# Mutating a minibinder against a CopG domain protein

A loop tyrosine stands out in this otherwise largely helical site on the target, a ribbon-helix-helix CopG domain-containing protein from Geminocystaceae. All structures and binding effects here are computed predictions, not laboratory measurements.

Target sequence: MKKKLFTPIYDENKVRFNLSIDPRLKQKLEELKAKNDISISERVEALYRQHQKIIEGIEVPQSLFLRRKGQRGVGMYSENQQVRVTCGIHITPSAKKFLELSAKQKGTDCSKLIELALKQIYD

Starting 63-residue minibinder: SPEREEREIRDAARVIFGYLRGGGDRETGRAILSNVYPPERAERIWRRVEEAEARAAAEEEEQ

Predicted starting complex, target first:
Amino acid sequence: MKKKLFTPIYDENKVRFNLSIDPRLKQKLEELKAKNDISISERVEALYRQHQKIIEGIEVPQSLFLRRKGQRGVGMYSENQQVRVTCGIHITPSAKKFLELSAKQKGTDCSKLIELALKQIYD
Amino acid sequence: SPEREEREIRDAARVIFGYLRGGGDRETGRAILSNVYPPERAERIWRRVEEAEARAAAEEEEQ
Repeated sequence: MKKKLFTPIYDENKVRFNLSIDPRLKQKLEELKAKNDISISERVEALYRQHQKIIEGIEVPQSLFLRRKGQRGVGMYSENQQVRVTCGIHITPSAKKFLELSAKQKGTDCSKLIELALKQIYD
Repeated sequence: SPEREEREIRDAARVIFGYLRGGGDRETGRAILSNVYPPERAERIWRRVEEAEARAAAEEEEQ
């Protein structure tokens, strides 16, 4: 009898997916890619295939304040705007759907969920 | 459209089934659906997940 495999791999063509994440996290992931030849795409795919428990356990701090109302109406916004960078990746539709559903369940967006999870694993 | 709704139900069920097969918590998988979809659709999706589980179990018995 074969050993039980981790999450079944569907035969899926990958689709393009754009992340908006903390530039320092992107730099860390690029450093890891250079070190062990595992791309950012592969690490995001693994959140579905290998790190579902981390996604399940992510606590999203005050998701209602992640997007500031009236962007100039709160002094903190004008003083501490953090630029996010776009990171284009390719992942399976199943991984994308899982991350989107999980983000909705937690009241956040997909990029923020992925950022929090990757920081927990690789930061 | 009915075709788009059926595709959505099938796709969501496939994803939750994969989550459970990977060791995901069953209560959490169901909660994901109930927080994202209207109750009737969440229930239809969950039924489809249960059908996939039954098919997988039957296949394992044949081997």

The binder's first helix meets the target's loop at Tyr10 and helical residues including Tyr48, Lys97 and Phe98. Its second helix lies against the target's Glu56, Leu101, Lys104 and Gln105. Every mutation is made in the incumbent, the best binder design so far.

## Asn35 to Lys

This mutant shows greatly improved predicted binding and becomes the incumbent. Both side chains rest against target Gln105 from the second helix, while binder Tyr19 gains packing with target Glu56. These modest differences do not explain so large a gain.

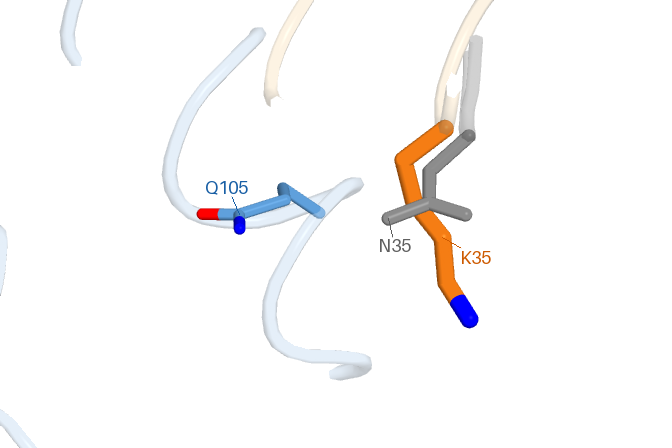
Asn35 to Lys beside target Gln105, with the old side chain gray, the new one orange and the target blue. These views use one predicted model apiece and draw its polar contacts as dashes; the description keeps to bonds found in a majority of the models.

## Arg14 to Val

Taken alone, this mutant is predicted to bind far less tightly than the incumbent. Arginine, on the first helix, offers target Tyr10 packing and a backbone hydrogen bond, and pairs with target Glu12. Short, uncharged valine probably cannot span that loop, and no reliable pose emerges.

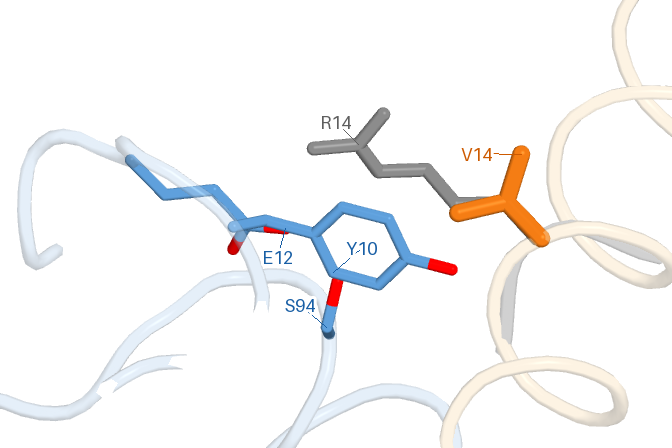
Arg14 to Val, overlaid on the earlier pose, with target Tyr10, Glu12 and Ser94.

## Val15 to Ile, Asp25 to Glu, Thr28 to Ser, Tyr37 to Asn

With these mutations applied, predicted binding is sharply reduced. In the incumbent, Val15 nestles among target Ser94, Lys97 and Phe98, binder Asp25 and Thr28 meet target Glu56, and binder Tyr37 covers target Leu101. The mutant's placement is uncertain, and no single change can be blamed.

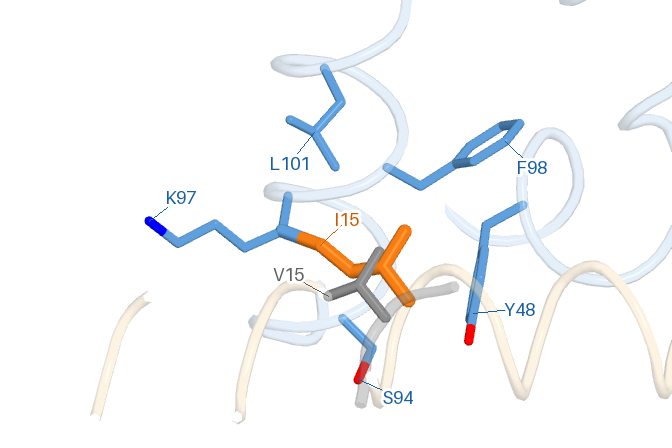
Val15 to Ile among target Tyr48, Ser94, Lys97, Phe98 and Leu101.

## Ala12 to Thr

This mutant shows improved predicted binding and is carried forward. Alanine, on the first helix, makes no lasting contact, whereas threonine brushes target Lys97 and Leu101. Binder Val15 also gains packing against target Tyr48, so the slightly larger side chain may help seat the helix.

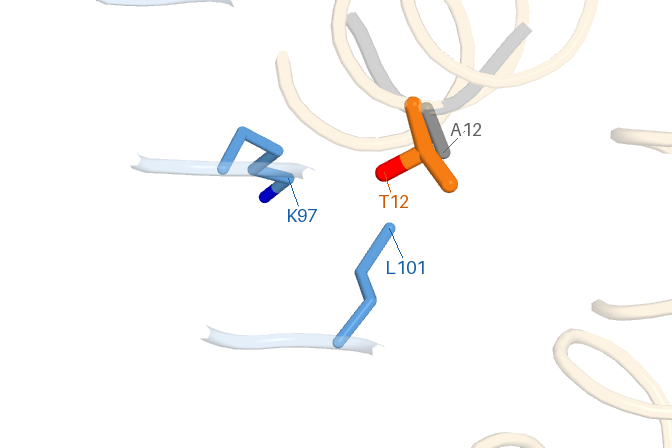
Ala12 to Thr beside target Lys97 and Leu101.

## Glu8 to Val, Gly18 to Glu, Asp25 to Ser, Lys35 to Arg

Taken as a whole, this mutant is expected to bind far less tightly, and it lacks a dependable pose. Valine cannot keep Glu8's salt bridge to target Lys97, and glutamate may crowd the spot where binder Gly18 grazes target Tyr10, Tyr48 and Gln52. The other mutations could also contribute.

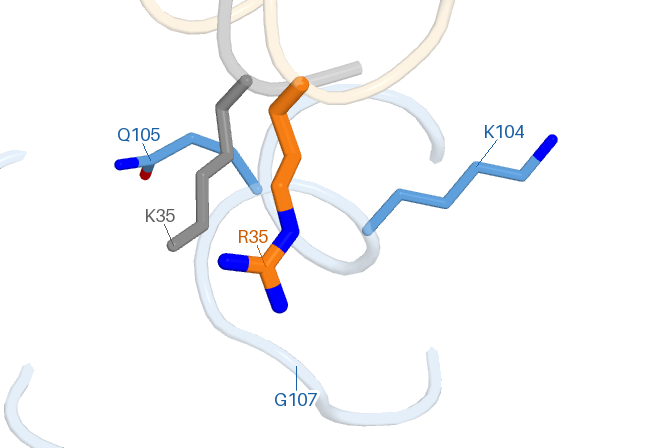
Lys35 to Arg near target Lys104, Gln105 and Gly107.

## Gly22 to Asp

With this first-helix mutation, modelled binding is greatly reduced. Either residue only skims target Gln52. Binder Phe17 gains contact with target Phe6, but binder Arg14 and Val15 lose their backbone hydrogen bonds to target Tyr10 and Tyr48, and Val15 its packing against the latter. Aspartate's charge or bulk may shift the helix.

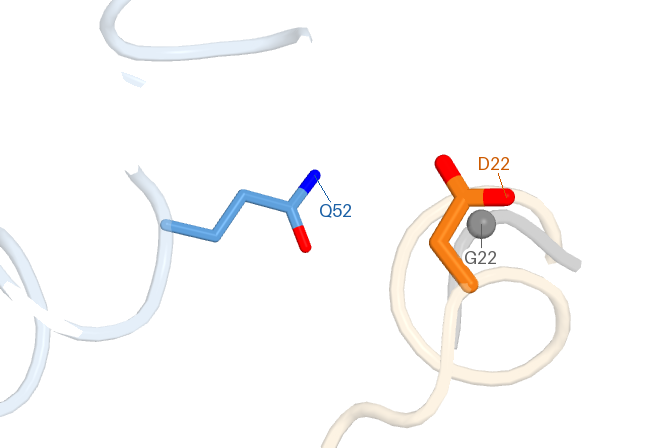
Gly22 to Asp beside target Gln52.

## Glu8 to Asp, Arg14 to His, Val15 to Ile, Lys35 to Glu

This mutant shows much weaker predicted binding and cannot be placed reliably. It shortens the side chains reaching target Lys97 and Tyr10, enlarges the one against target Phe98, and reverses the charge beside target Gln105. Their effects cannot be separated.

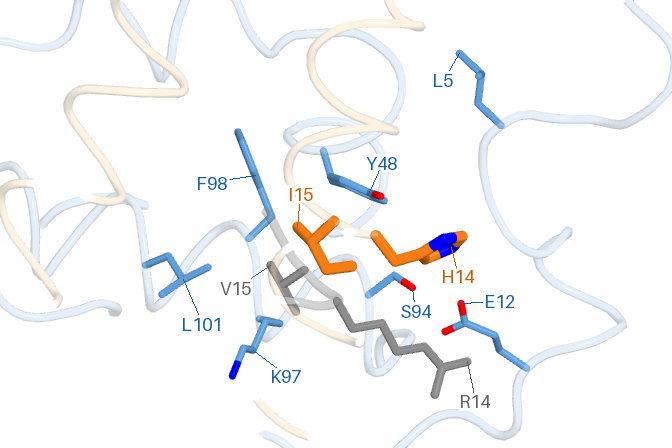
Val15 to Ile and Arg14 to His, with target residues including Glu12, Tyr48 and Phe98.

## Arg14 to Phe, Gly22 to Ala, Lys35 to Arg, Tyr37 to Asp

Taken together, these mutations are predicted to give far looser binding, with no trustworthy pose. Replacing the arginine against target Tyr10, or putting a carboxylate where tyrosine covers target Leu101, could be costly, though neither is isolated here.

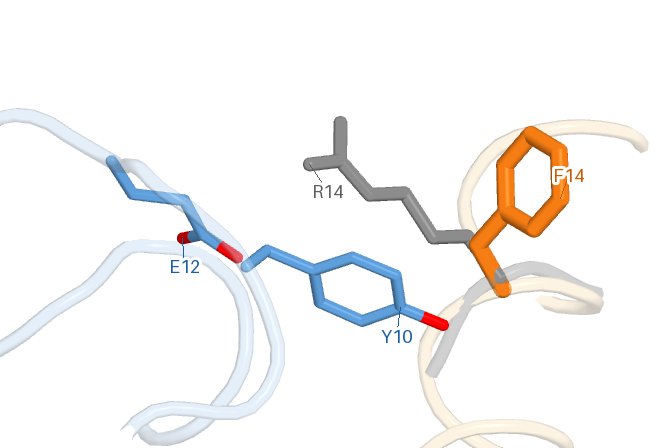
Arg14 to Phe, overlaid on the earlier pose, with target Tyr10 and Glu12.

## Phe17 to Lys

With lysine at this first-helix position, computed binding falls steeply. Phenylalanine's light contact with target Tyr10 disappears, as do the backbone hydrogen bonds from binder Arg14 to target Tyr10 and from binder Tyr19 to target Gln52. The ring may matter mainly by supporting its neighbours.

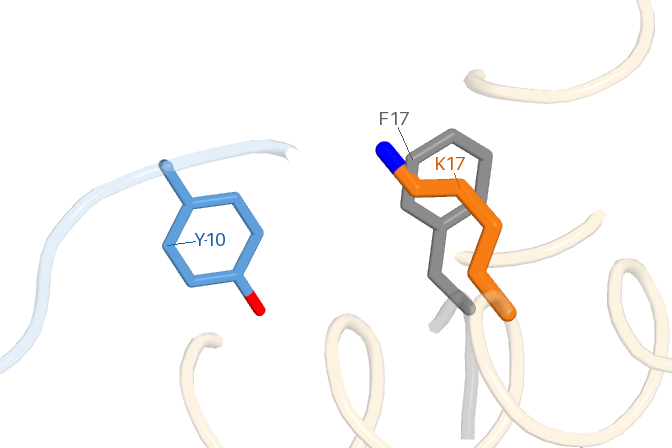
Phe17 to Lys beside target Tyr10.

## Tyr37 to Arg

This mutant shows greatly reduced predicted binding and finds no convincing pose. Tyrosine reaches from a binder loop to lie against target Leu101, whose hydrocarbon surface probably suits a ring better than a flexible, charged side chain.

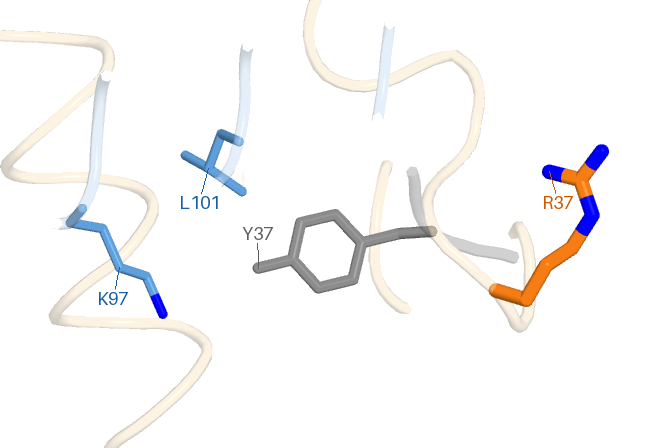
Tyr37 to Arg, overlaid on the earlier pose, with target Lys97 and Leu101.

## Phe17 to Ile

On its own, this mutation is expected to loosen binding. Isoleucine makes no consistent target contact, and binder Arg14 loses both its packing and its backbone hydrogen bond with target Tyr10. As lysine also disturbs that pairing, the ring's shape seems to matter beyond its hydrophobicity.

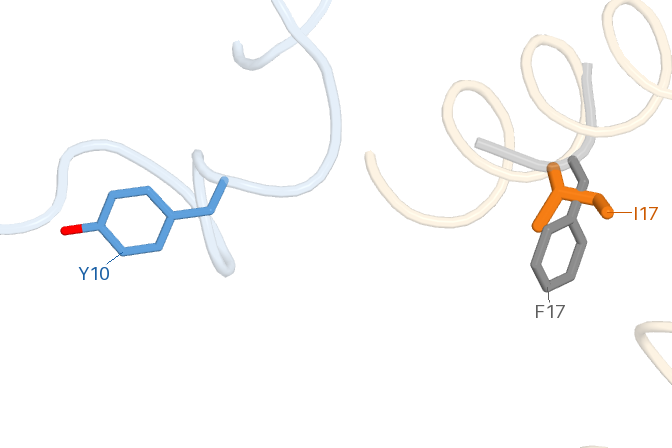
Phe17 to Ile beside target Tyr10.

## Gly24 to Lys

With this mutation, predicted binding is much reduced and the pose becomes uncertain. Gly24, in the loop between the binder's helices, makes a backbone hydrogen bond with target Gln52. Glycine allows turns and close approaches that lysine may obstruct.

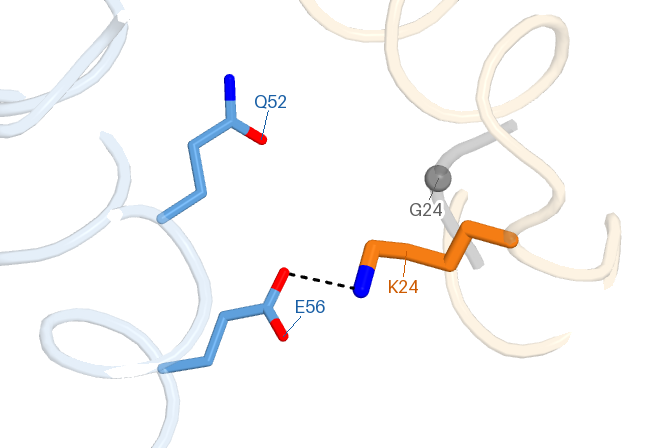
Gly24 to Lys near target Gln52 and Glu56.

## Gly22 to Ala

This mutant shows essentially unchanged predicted binding, so the incumbent stays. Alanine keeps the glancing contact with target Gln52 and also brushes target Ile9, Tyr48 and Arg49. Binder Thr12 settles against target Lys97, while binder Tyr19 loses its backbone hydrogen bond to target Gln52. A methyl group apparently fits where aspartate does not.

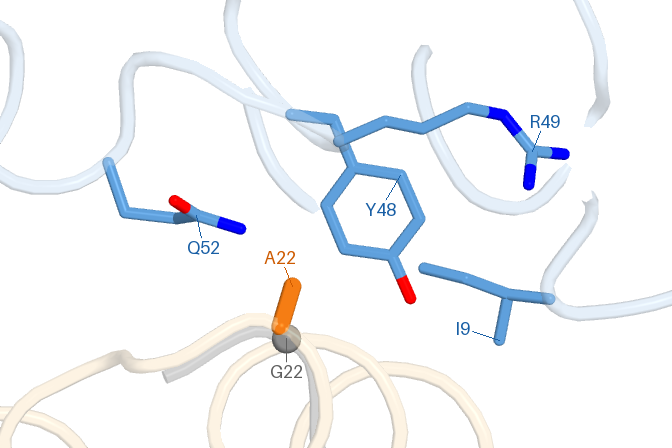
Gly22 to Ala among target Ile9, Tyr48, Arg49 and Gln52.

## Val15 to Leu

Taken alone, this mutant is predicted to bind far less tightly. Valine sits among target Tyr48, Ser94, Lys97 and Phe98, with a backbone hydrogen bond to that tyrosine. Leucine, also hydrophobic but longer and differently branched, yields no reliable pose, suggesting a snug pocket.

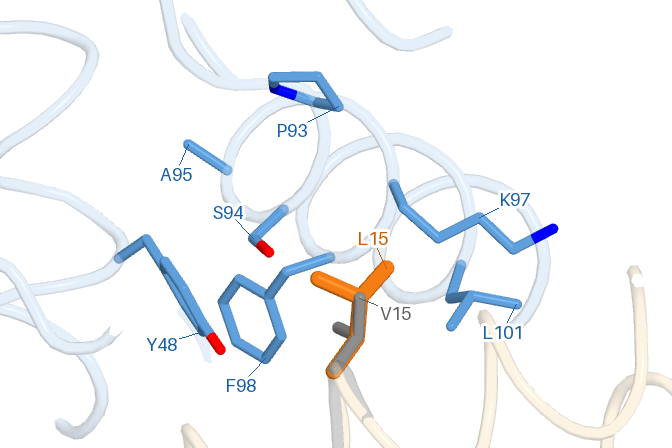
Val15 to Leu, overlaid on the earlier pose, with target residues including Tyr48, Ser94, Lys97 and Phe98.

## Asp11 to Glu, Thr28 to Asn, Gly29 to Ala, Ala31 to Ser

With these mutations applied, predicted binding is enhanced, and all are carried forward. On the second helix, Asn28 keeps threonine's packing against target Glu56, and both binder Asn28 and Ser31 add hydrogen bonds to target Gln105. Binder positions 11 and 29 make no lasting contact before or after, and Tyr19 loses its backbone hydrogen bond to target Gln52. The new bonds plausibly help, but no mutation can be credited individually.

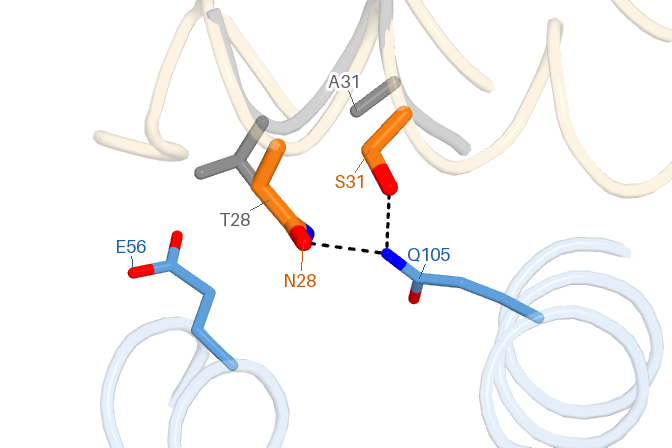
Thr28 to Asn and Ala31 to Ser, with target Glu56 and Gln105.

## Tyr37 to Phe

This mutant shows about the same predicted binding and is not kept. Both rings lie against target Leu101. Given the loss with arginine, the ring appears to matter while the hydroxyl is dispensable.

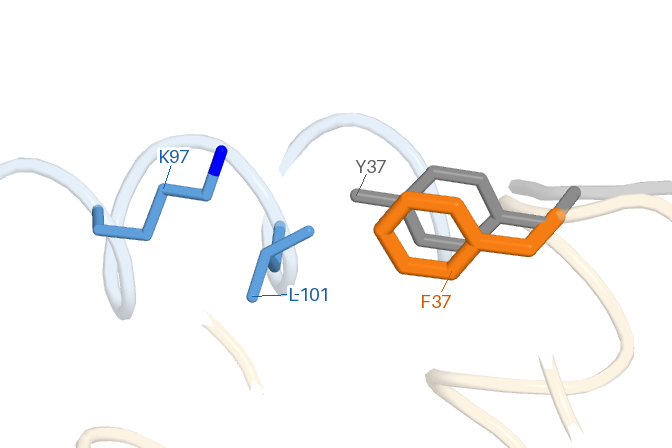
Tyr37 to Phe beside target Lys97 and Leu101.

## Gly24 to Gln

By itself, this mutation is expected to weaken binding greatly, leaving no dependable pose. The incumbent's glycine now only grazes target Gln52 and Glu56. Neutral glutamine suffers as lysine does, which points to space or backbone geometry more than charge.

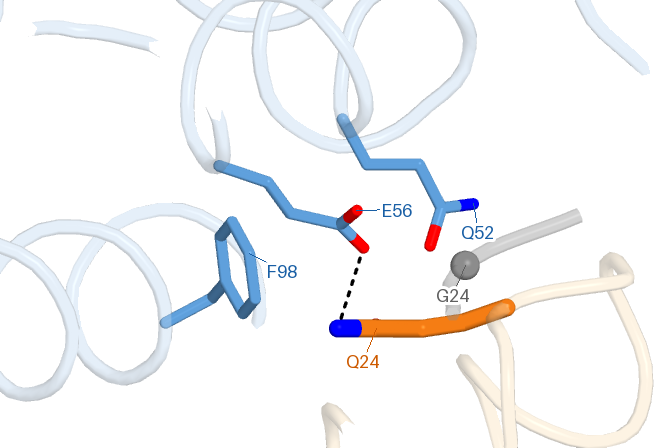
Gly24 to Gln near target Gln52, Glu56 and Phe98.

## Arg14 to Lys, Ser31 to Asn, Ile32 to His, Val36 to Leu

With this set applied, modelled binding drops sharply and placement is unreliable. The changes affect the salt bridge to target Glu12, a hydrogen bond to target Gln105, and the hydrophobic cover that binder Ile32 and Val36 give target Leu101. Any could be responsible.

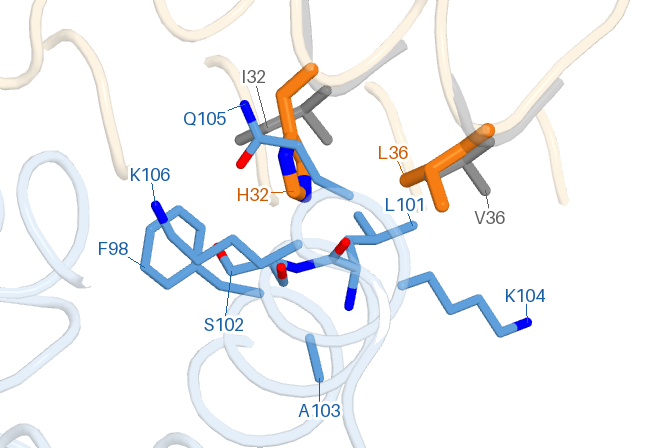
Ile32 to His and Val36 to Leu, overlaid on the earlier pose, with target residues including Leu101, Lys104 and Gln105.

## Val36 to Trp

This mutant shows far weaker predicted binding, without a credible pose. Valine fits from the second helix against target Leu101 and Lys104, where tryptophan is probably too bulky.

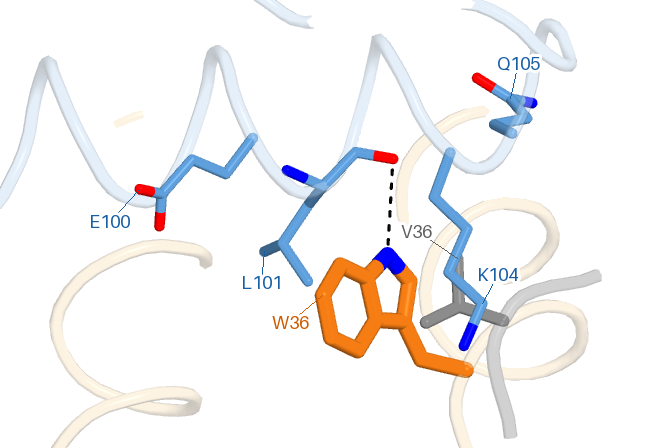
Val36 to Trp near target Glu100, Leu101, Lys104 and Gln105.

## The final design

The overall best design carries Asp11 to Glu, Ala12 to Thr, Thr28 to Asn, Gly29 to Ala, Ala31 to Ser and Asn35 to Lys. It is predicted to bind far better than the start, with a confidently modelled interface.

Final sequence: SPEREEREIRETARVIFGYLRGGGDRENARSILSKVYPPERAERIWRRVEEAEARAAAEEEEQ

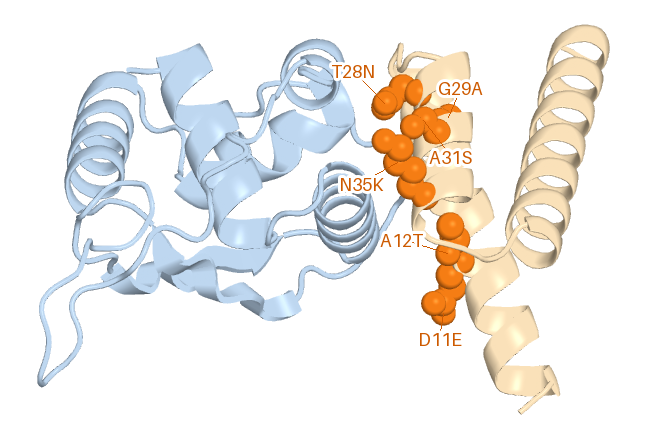
The final complex, with the target pale blue, the binder pale orange and side chains that differ from the start as orange spheres.

## What this target wants

On the binder's first helix, the predictions favor long, positive Arg14 against target Tyr10 and Glu12, with aromatic binder Phe17 nearby. They favor compact Val15 between target Tyr48 and Phe98, and threonine over alanine at binder position 12. Binder Glu8 pairs with target Lys97 and binder Tyr19 hydrogen bonds to target Glu56, though neither is tested alone.

Further along, they favor hydrophobic cover for target Leu101 from binder Ile32, a small Val36 and a ring at position 37. Around target Gln105 they favor binder Lys35 and, on the evidence of a combined mutant, the hydrogen bonding side chains Asn28 and Ser31.

The binder changes to avoid, on these predictions, are valine at position 14, extra bulk at 15 or 36, loss of the ring at 17 or 37, aspartate at 22, and long side chains in place of Gly24.